Researcher: A phenylalanine sits in a loop beside the helices that form most of the site on our target, a bacterial four helix bundle protein.

Target sequence: MNKVGYKKLIVWKKADELAYGAYRATKAFPKEEIYGLTSQLRRAVLSIPTNIAEGYGRQGKKELKYHINIALGSLAEVRYLLDFSLRFALGSY

Starting nanobody: QVQLQESGGGLVQAGGSLRLSCAASGSLSDDYILGWYRQAPGKLRELVAAIWLNLIPVYADSVKGRFTISRDNAKNTVYLQMNSLKAEDTAVYYCNALEPKDGKLYSYWGQGTQVTVSS

Computed backbone of the complex, before any changes:
Amino acid sequence: MNKVGYKKLIVWKKADELAYGAYRATKAFPKEEIYGLTSQLRRAVLSIPTNIAEGYGRQGKKELKYHINIALGSLAEVRYLLDFSLRFALGSY
Amino acid sequence: QVQLQESGGGLVQAGGSLRLSCAASGSLSDDYILGWYRQAPGKLRELVAAIWLNLIPVYADSVKGRFTISRDNAKNTVYLQMNSLKAEDTAVYYCNALEPKDGKLYSYWGQGTQVTVSS
Repeated sequence: MNKVGYKKLIVWKKADELAYGAYRATKAFPKEEIYGLTSQLRRAVLSIPTNIAEGYGRQGKKELKYHINIALGSLAEVRYLLDFSLRFALGSY
Repeated sequence: QVQLQESGGGLVQAGGSLRLSCAASGSLSDDYILGWYRQAPGKLRELVAAIWLNLIPVYADSVKGRFTISRDNAKNTVYLQMNSLKAEDTAVYYCNALEPKDGKLYSYWGQGTQVTVSS
């Protein structure tokens, strides 16, 4: 198995770009408003390409499916954190 | 420094569809959090849908599976496709862009477009 072949996957490239974009955009976020939320958001977005890479580097179809499911859960966490932040910001306006 | 203009609102029968458009005066980078909000008379403004980094849409529970947010970067336009409309969807719909810049979130609002769903 090519343990670094995950870099050729379109899904991994998209996840990697998402994680990089999220780090770039959150650099400009207010520190006092989302200290814990920014840290949690960054951790969740980075988990997506990390789990794709981990699943691809292990042997067996069940191992790949397991890590892809974790990546999907991390994406759901990103969506929740964004939704919460936007609803919270509405209360601040 | 972004100006937003909504269009596509109007009167529609329950079960029908509408597509709202929000045109921006300037370029909308992927870093912006783009969203649709609505406010019915006597109620607080609420989030309907938002999209970030082209890949992360979020939806209010009340519209999931019926509404779709999207953007067309070439036209600097954000859309809200609204299907299976219900009377409770009646509201003024506002487009919003949040720009993260210099440790602040700058908020730009459109003027709103009325959506009315009749029985």

How do they meet?

Modeller: Every structure and binding outcome here is predicted, not measured. Numbering is sequential along each chain, not an antibody scheme. The binder's CDR2 lies across the helices, and its CDR3 reaches that phenylalanine, the target's F29. Each round mutates the template, our best binder so far.

Researcher: What's the binding verdict on Y59R with S107W?

Modeller: Favorable: stronger predicted binding, so this becomes the template. In CDR3, serine only grazed the target's Y93, whereas tryptophan covers A89, L90 and Y93, probably burying more nonpolar surface. The binder's W109 also engages L90 and Y93, though a few contacts elsewhere lapse. R59 in CDR2 merely brushes the target's D83.

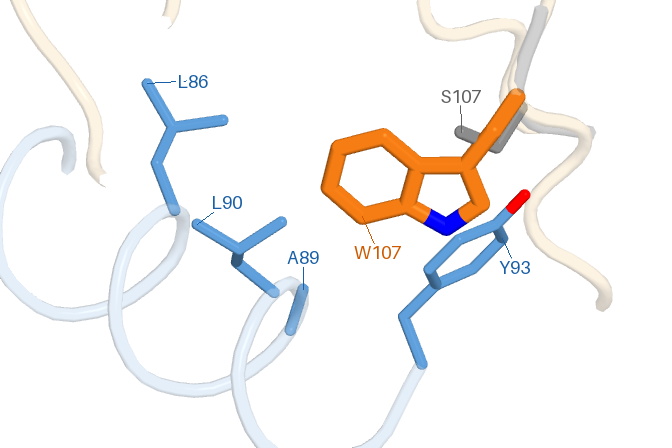
S107W beside target L86, A89, L90 and Y93, with the old side chain gray, the new orange and target residues blue. In every panel, a dashed line is a polar contact in that particular model; the text goes by what most predictions agree on, which may be fewer bonds.

Researcher: True or false: I56W with P57Y makes a weaker binder.

Modeller: True, far weaker in prediction. In CDR2, I56 rested on the target's L18 and P57 grazed R79; now no reliable binding arrangement emerges. Two large rings may crowd the helices.

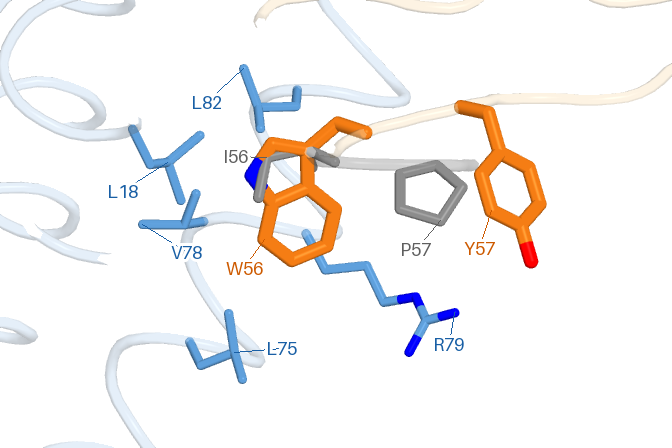
I56W and P57Y near target L18, V78 and R79.

Researcher: True or false: I33E, L53S and L105R together change binding very little.

Modeller: False; predicted binding deteriorates sharply, with no dependable placement. I33 in CDR1 touched the target's L86, L53 covered L18, G21 and A22, and L105 met P30. Polar replacements probably suit these nonpolar contacts poorly.

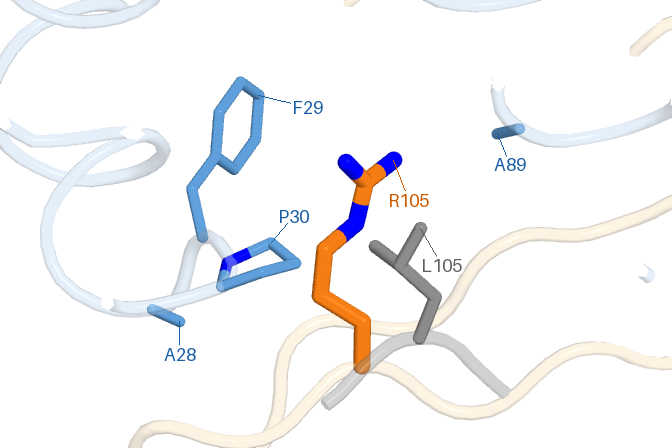
L105R overlaid on the earlier pose, near target F29 and P30.

Researcher: Does the P100L, G103E variant bind less well than the template?

Modeller: Yes, much less well in the model. Position 100 slides from the target's A28 and F29 to A25 and A28, and position 103 loses its backbone hydrogen bond with A28. Proline and glycine may be shaping CDR3 to fit.

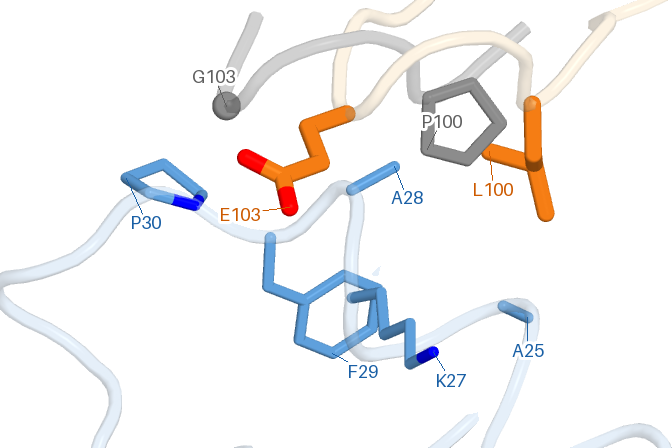
P100L and G103E near target A25, A28 and F29.

Researcher: True or false: D31G with W52D would cost some binding.

Modeller: True, much of the predicted binding is lost. W52 nestled among the target's A22, A25, T26, L41 and L82, while D31 paired with R24. The binder now sits differently, with G31 brushing K14 and D52 meeting L75 and R79. Its new salt bridge to R79 apparently cannot replace a buried ring.

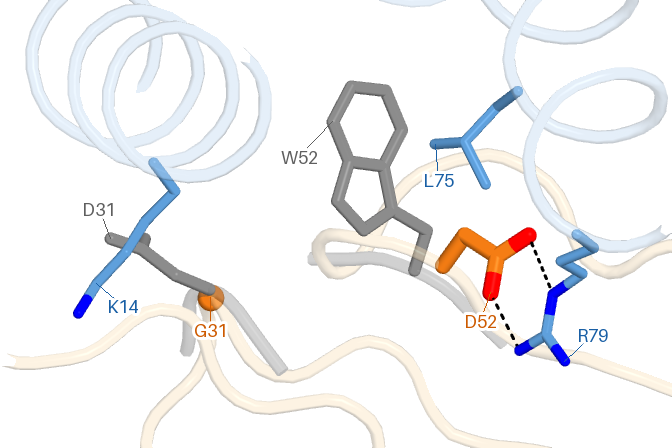
W52D and D31G near target K14, L75 and R79, with the old binder overlaid on the new pose.

Researcher: What's the verdict on P100R with L105T?

Modeller: Unfavorable: far weaker predicted binding, and no trustworthy docking. These CDR3 residues covered the target's A28, F29 and P30, a nonpolar patch that plausibly disfavors a charge and a smaller, polar side chain.

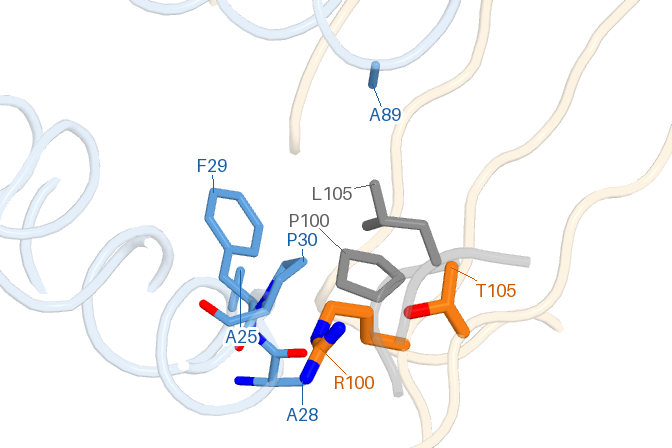
P100R and L105T overlaid on the earlier pose, near target A28, F29 and P30.

Researcher: True or false: W52N, L53V and P100Y make a weaker binder.

Modeller: True, it is predicted to be much weaker, without a convincing fit. W52 and L53 both shrink where they met the target around A22, while a bulky ring replaces the proline beside F29. Any could be responsible.

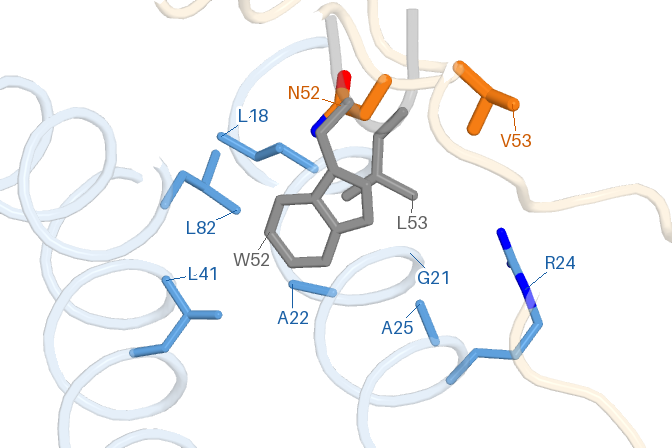
W52N and L53V overlaid on the earlier pose, near target L18, A22 and L41.

Researcher: True or false: I33T with I56D changes binding very little.

Modeller: False; modelled binding falls steeply, and the placement becomes uncertain. The isoleucines lay against the target's L86 and L18. Burying a hydroxyl or carboxylate against leucine probably sheds water without compensation.

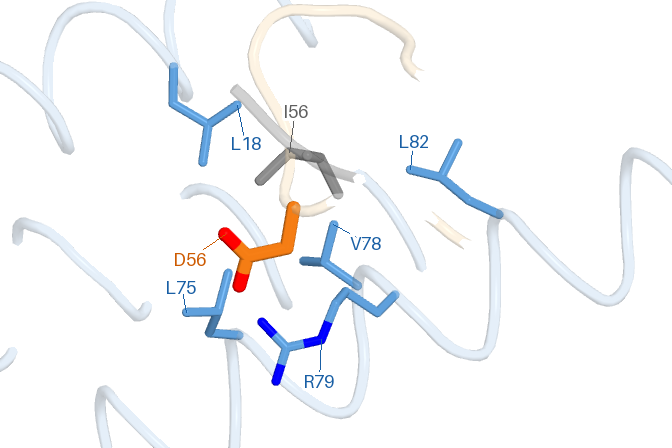
I56D overlaid on the earlier pose, near target L18 and V78.

Researcher: Does the D31R, K101I variant bind less well?

Modeller: No, about as well in prediction, so the template stays. Position 31 gives up its contacts with the target's R24 and A25, salt bridge included, while position 101 still just skims A28. That bridge looks dispensable, unless K101I compensates.

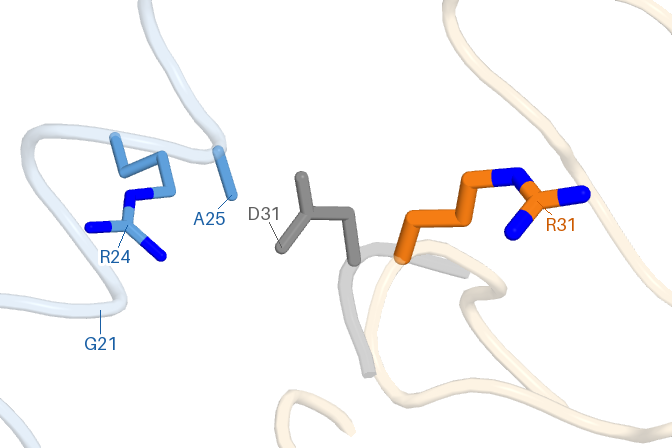
D31R near target R24 and A25.

Researcher: True or false: K101M with D102I would cost some binding.

Modeller: True, predicted binding drops. Both CDR3 residues grazed the target's A28; now M101 brushes K27 as well, and I102 leans on K27. But the binder's D31, W52 and V58 lose the target's A25, T26 and R79 respectively, suggesting an unhelpful shift.

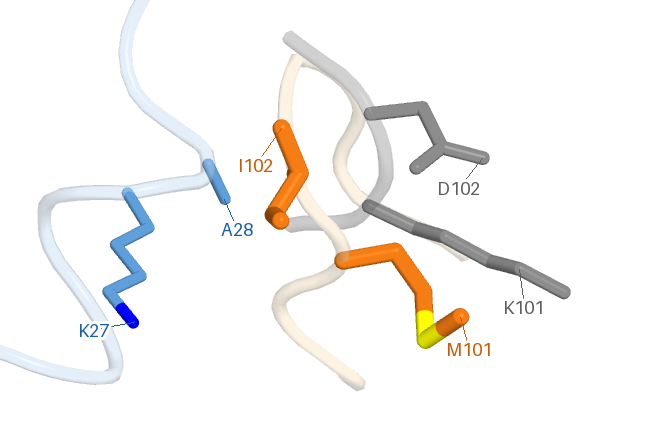
K101M and D102I near target K27 and A28.

Researcher: What's the verdict on L55R with D102N?

Modeller: Favorable: stronger computed binding, and a new template. In CDR2, leucine touched the target's L18. Arginine keeps that contact, lies along K14, hydrogen bonds to its backbone and forms a salt bridge with E17. A long chain with a charged tip seems suited here. N102 still only skims A28, while the binder's W52 gains the target's F29 and I56 gains V78.

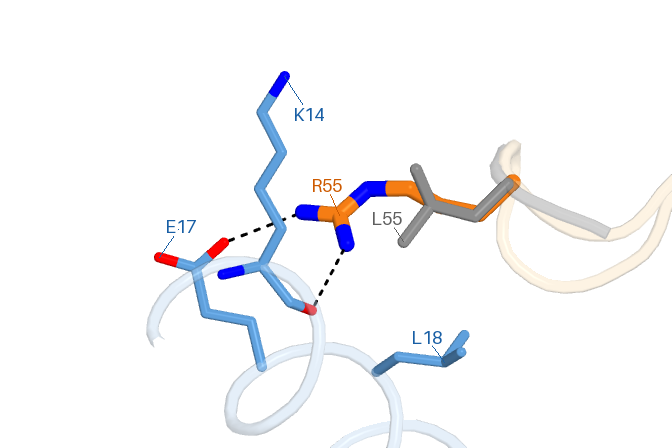
L55R beside target K14, E17 and L18.

Researcher: True or false: D30S with I56V makes a weaker binder.

Modeller: True, far weaker in the model, with no credible arrangement. D30 in CDR1 hardly reached the target's R24, while I56 touched L18 and V78. Valine may be too short, or the lost charge may matter; the contacts don't explain so large a fall.

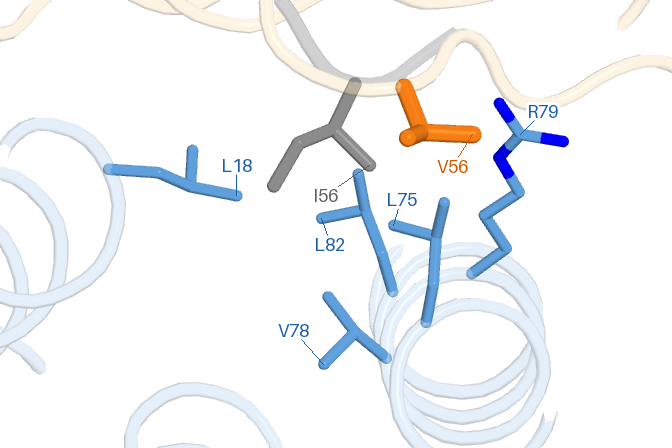
I56V overlaid on the earlier pose, near target L18 and V78.

Researcher: True or false: P57K, V58I and L105W together change binding very little.

Modeller: False; predicted binding improves, and all three enter the template. Position 57 goes from grazing the target's R79 to hydrogen bonding with it through the binder's backbone. I58 adds D83 to valine's R79 and L82, and W105 extends from P30 to F29 and A89. Fuller coverage may outweigh the binder's R55 leaving L18, though no mutation is isolated.

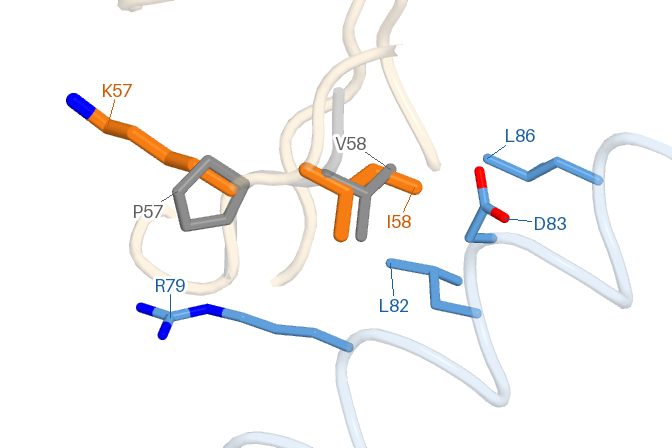
V58I and P57K beside target R79, L82 and D83.

Researcher: Does the L53Y, R55Y variant bind less well?

Modeller: Yes, far less well in prediction. Y53 hydrogen bonds to the backbone of the target's G21 but loses A22. Y55 adds L18 and a hydrogen bond to K14's backbone. However, the binder's W52 loses the target's T26 and F29, so the rings may be displacing it.

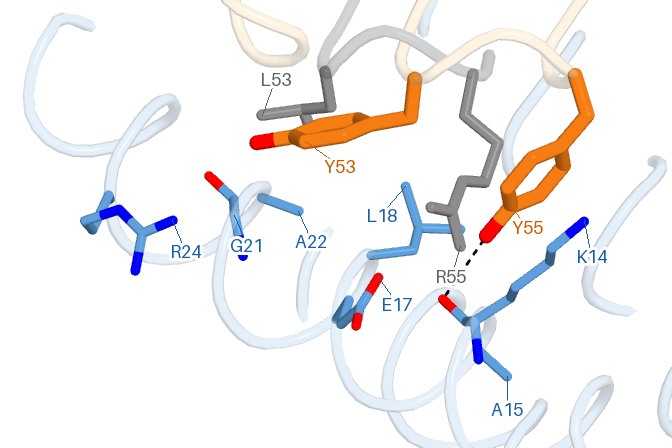
L53Y and R55Y near target K14, L18, G21 and A22.

Researcher: True or false: I33W with W107S would cost some binding.

Modeller: True, a large predicted loss. W33 adds the target's F29 and S85 to L82 and L86, but the binder's W52 loses T26. S107 only grazes L90, where tryptophan covered A89, L90 and Y93. Crowding at one spot and lost coverage at the other could both contribute.

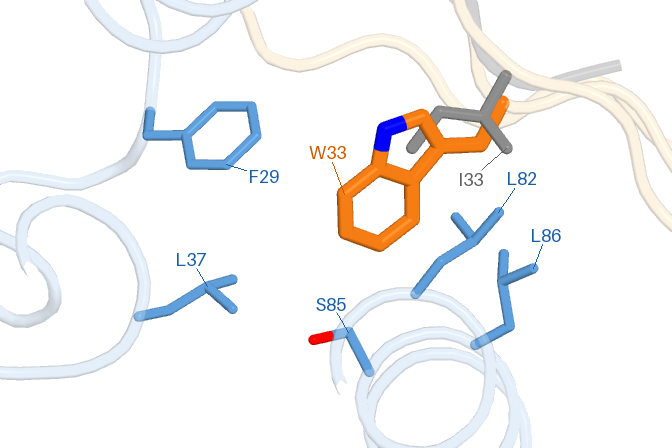
I33W near target F29, L82, S85 and L86.

Researcher: What's the verdict on P100F with W107K?

Modeller: Unfavorable: much weaker predicted binding. F100 keeps the target's A28 and F29. K107 retains Y93 and hydrogen bonds to A89's backbone, but leaves L90. The binder's W52 loses T26 and F29, and W109 its hydrogen bond to Y93. Lysine probably cannot match tryptophan's broad face, and phenylalanine may unsettle the loop.

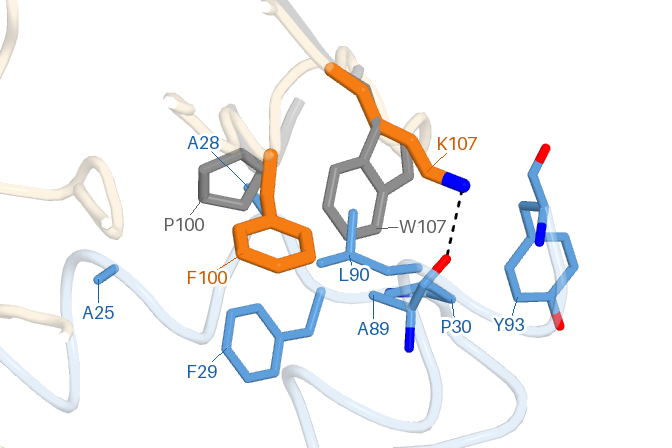
W107K and P100F near target A28, F29, A89, L90 and Y93.

Researcher: Which design comes out best overall?

Modeller: The template carrying L55R, P57K, V58I, Y59R, D102N, L105W and S107W. It is predicted to bind far better than the start, with a confidently modelled interface.

Final sequence: QVQLQESGGGLVQAGGSLRLSCAASGSLSDDYILGWYRQAPGKLRELVAAIWLNRIKIRADSVKGRFTISRDNAKNTVYLQMNSLKAEDTAVYYCNALEPKNGKWYWYWGQGTQVTVSS

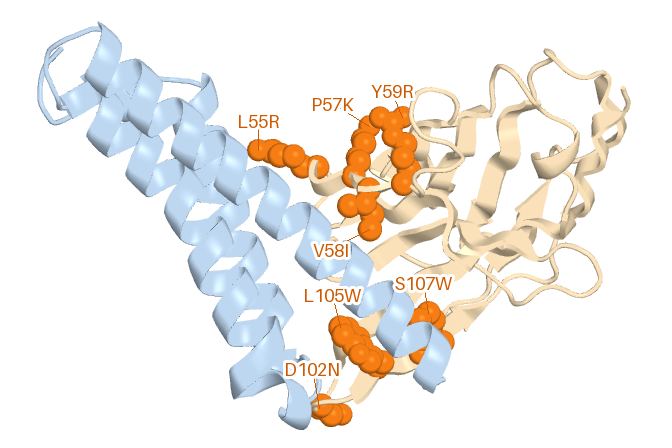
The whole final complex, target pale blue and binder pale orange, with side chains that differ from the start as orange spheres.

Researcher: So what does this target want?

Modeller: The predictions favor broad nonpolar coverage, though mutations came in groups, so individual preferences are inferred. They favor the binder's W52 seated among the target's A22, A25, T26, F29, L41 and L82, with aliphatic side chains at 33, 53, 56 and 58 against the helices. In CDR3, they favor tryptophans at 105 and 107, spanning the target's F29, P30, A89, L90 and Y93, with P100 and G103 beside A28. Arginine suits binder position 55, although its salt bridge is absent from the final model.

They disfavor polar or smaller replacements at the central nonpolar positions, large rings at 33, 53 or 56, and replacing P100. New contacts that pull the binder's W52 off the target's T26 also look like a poor trade.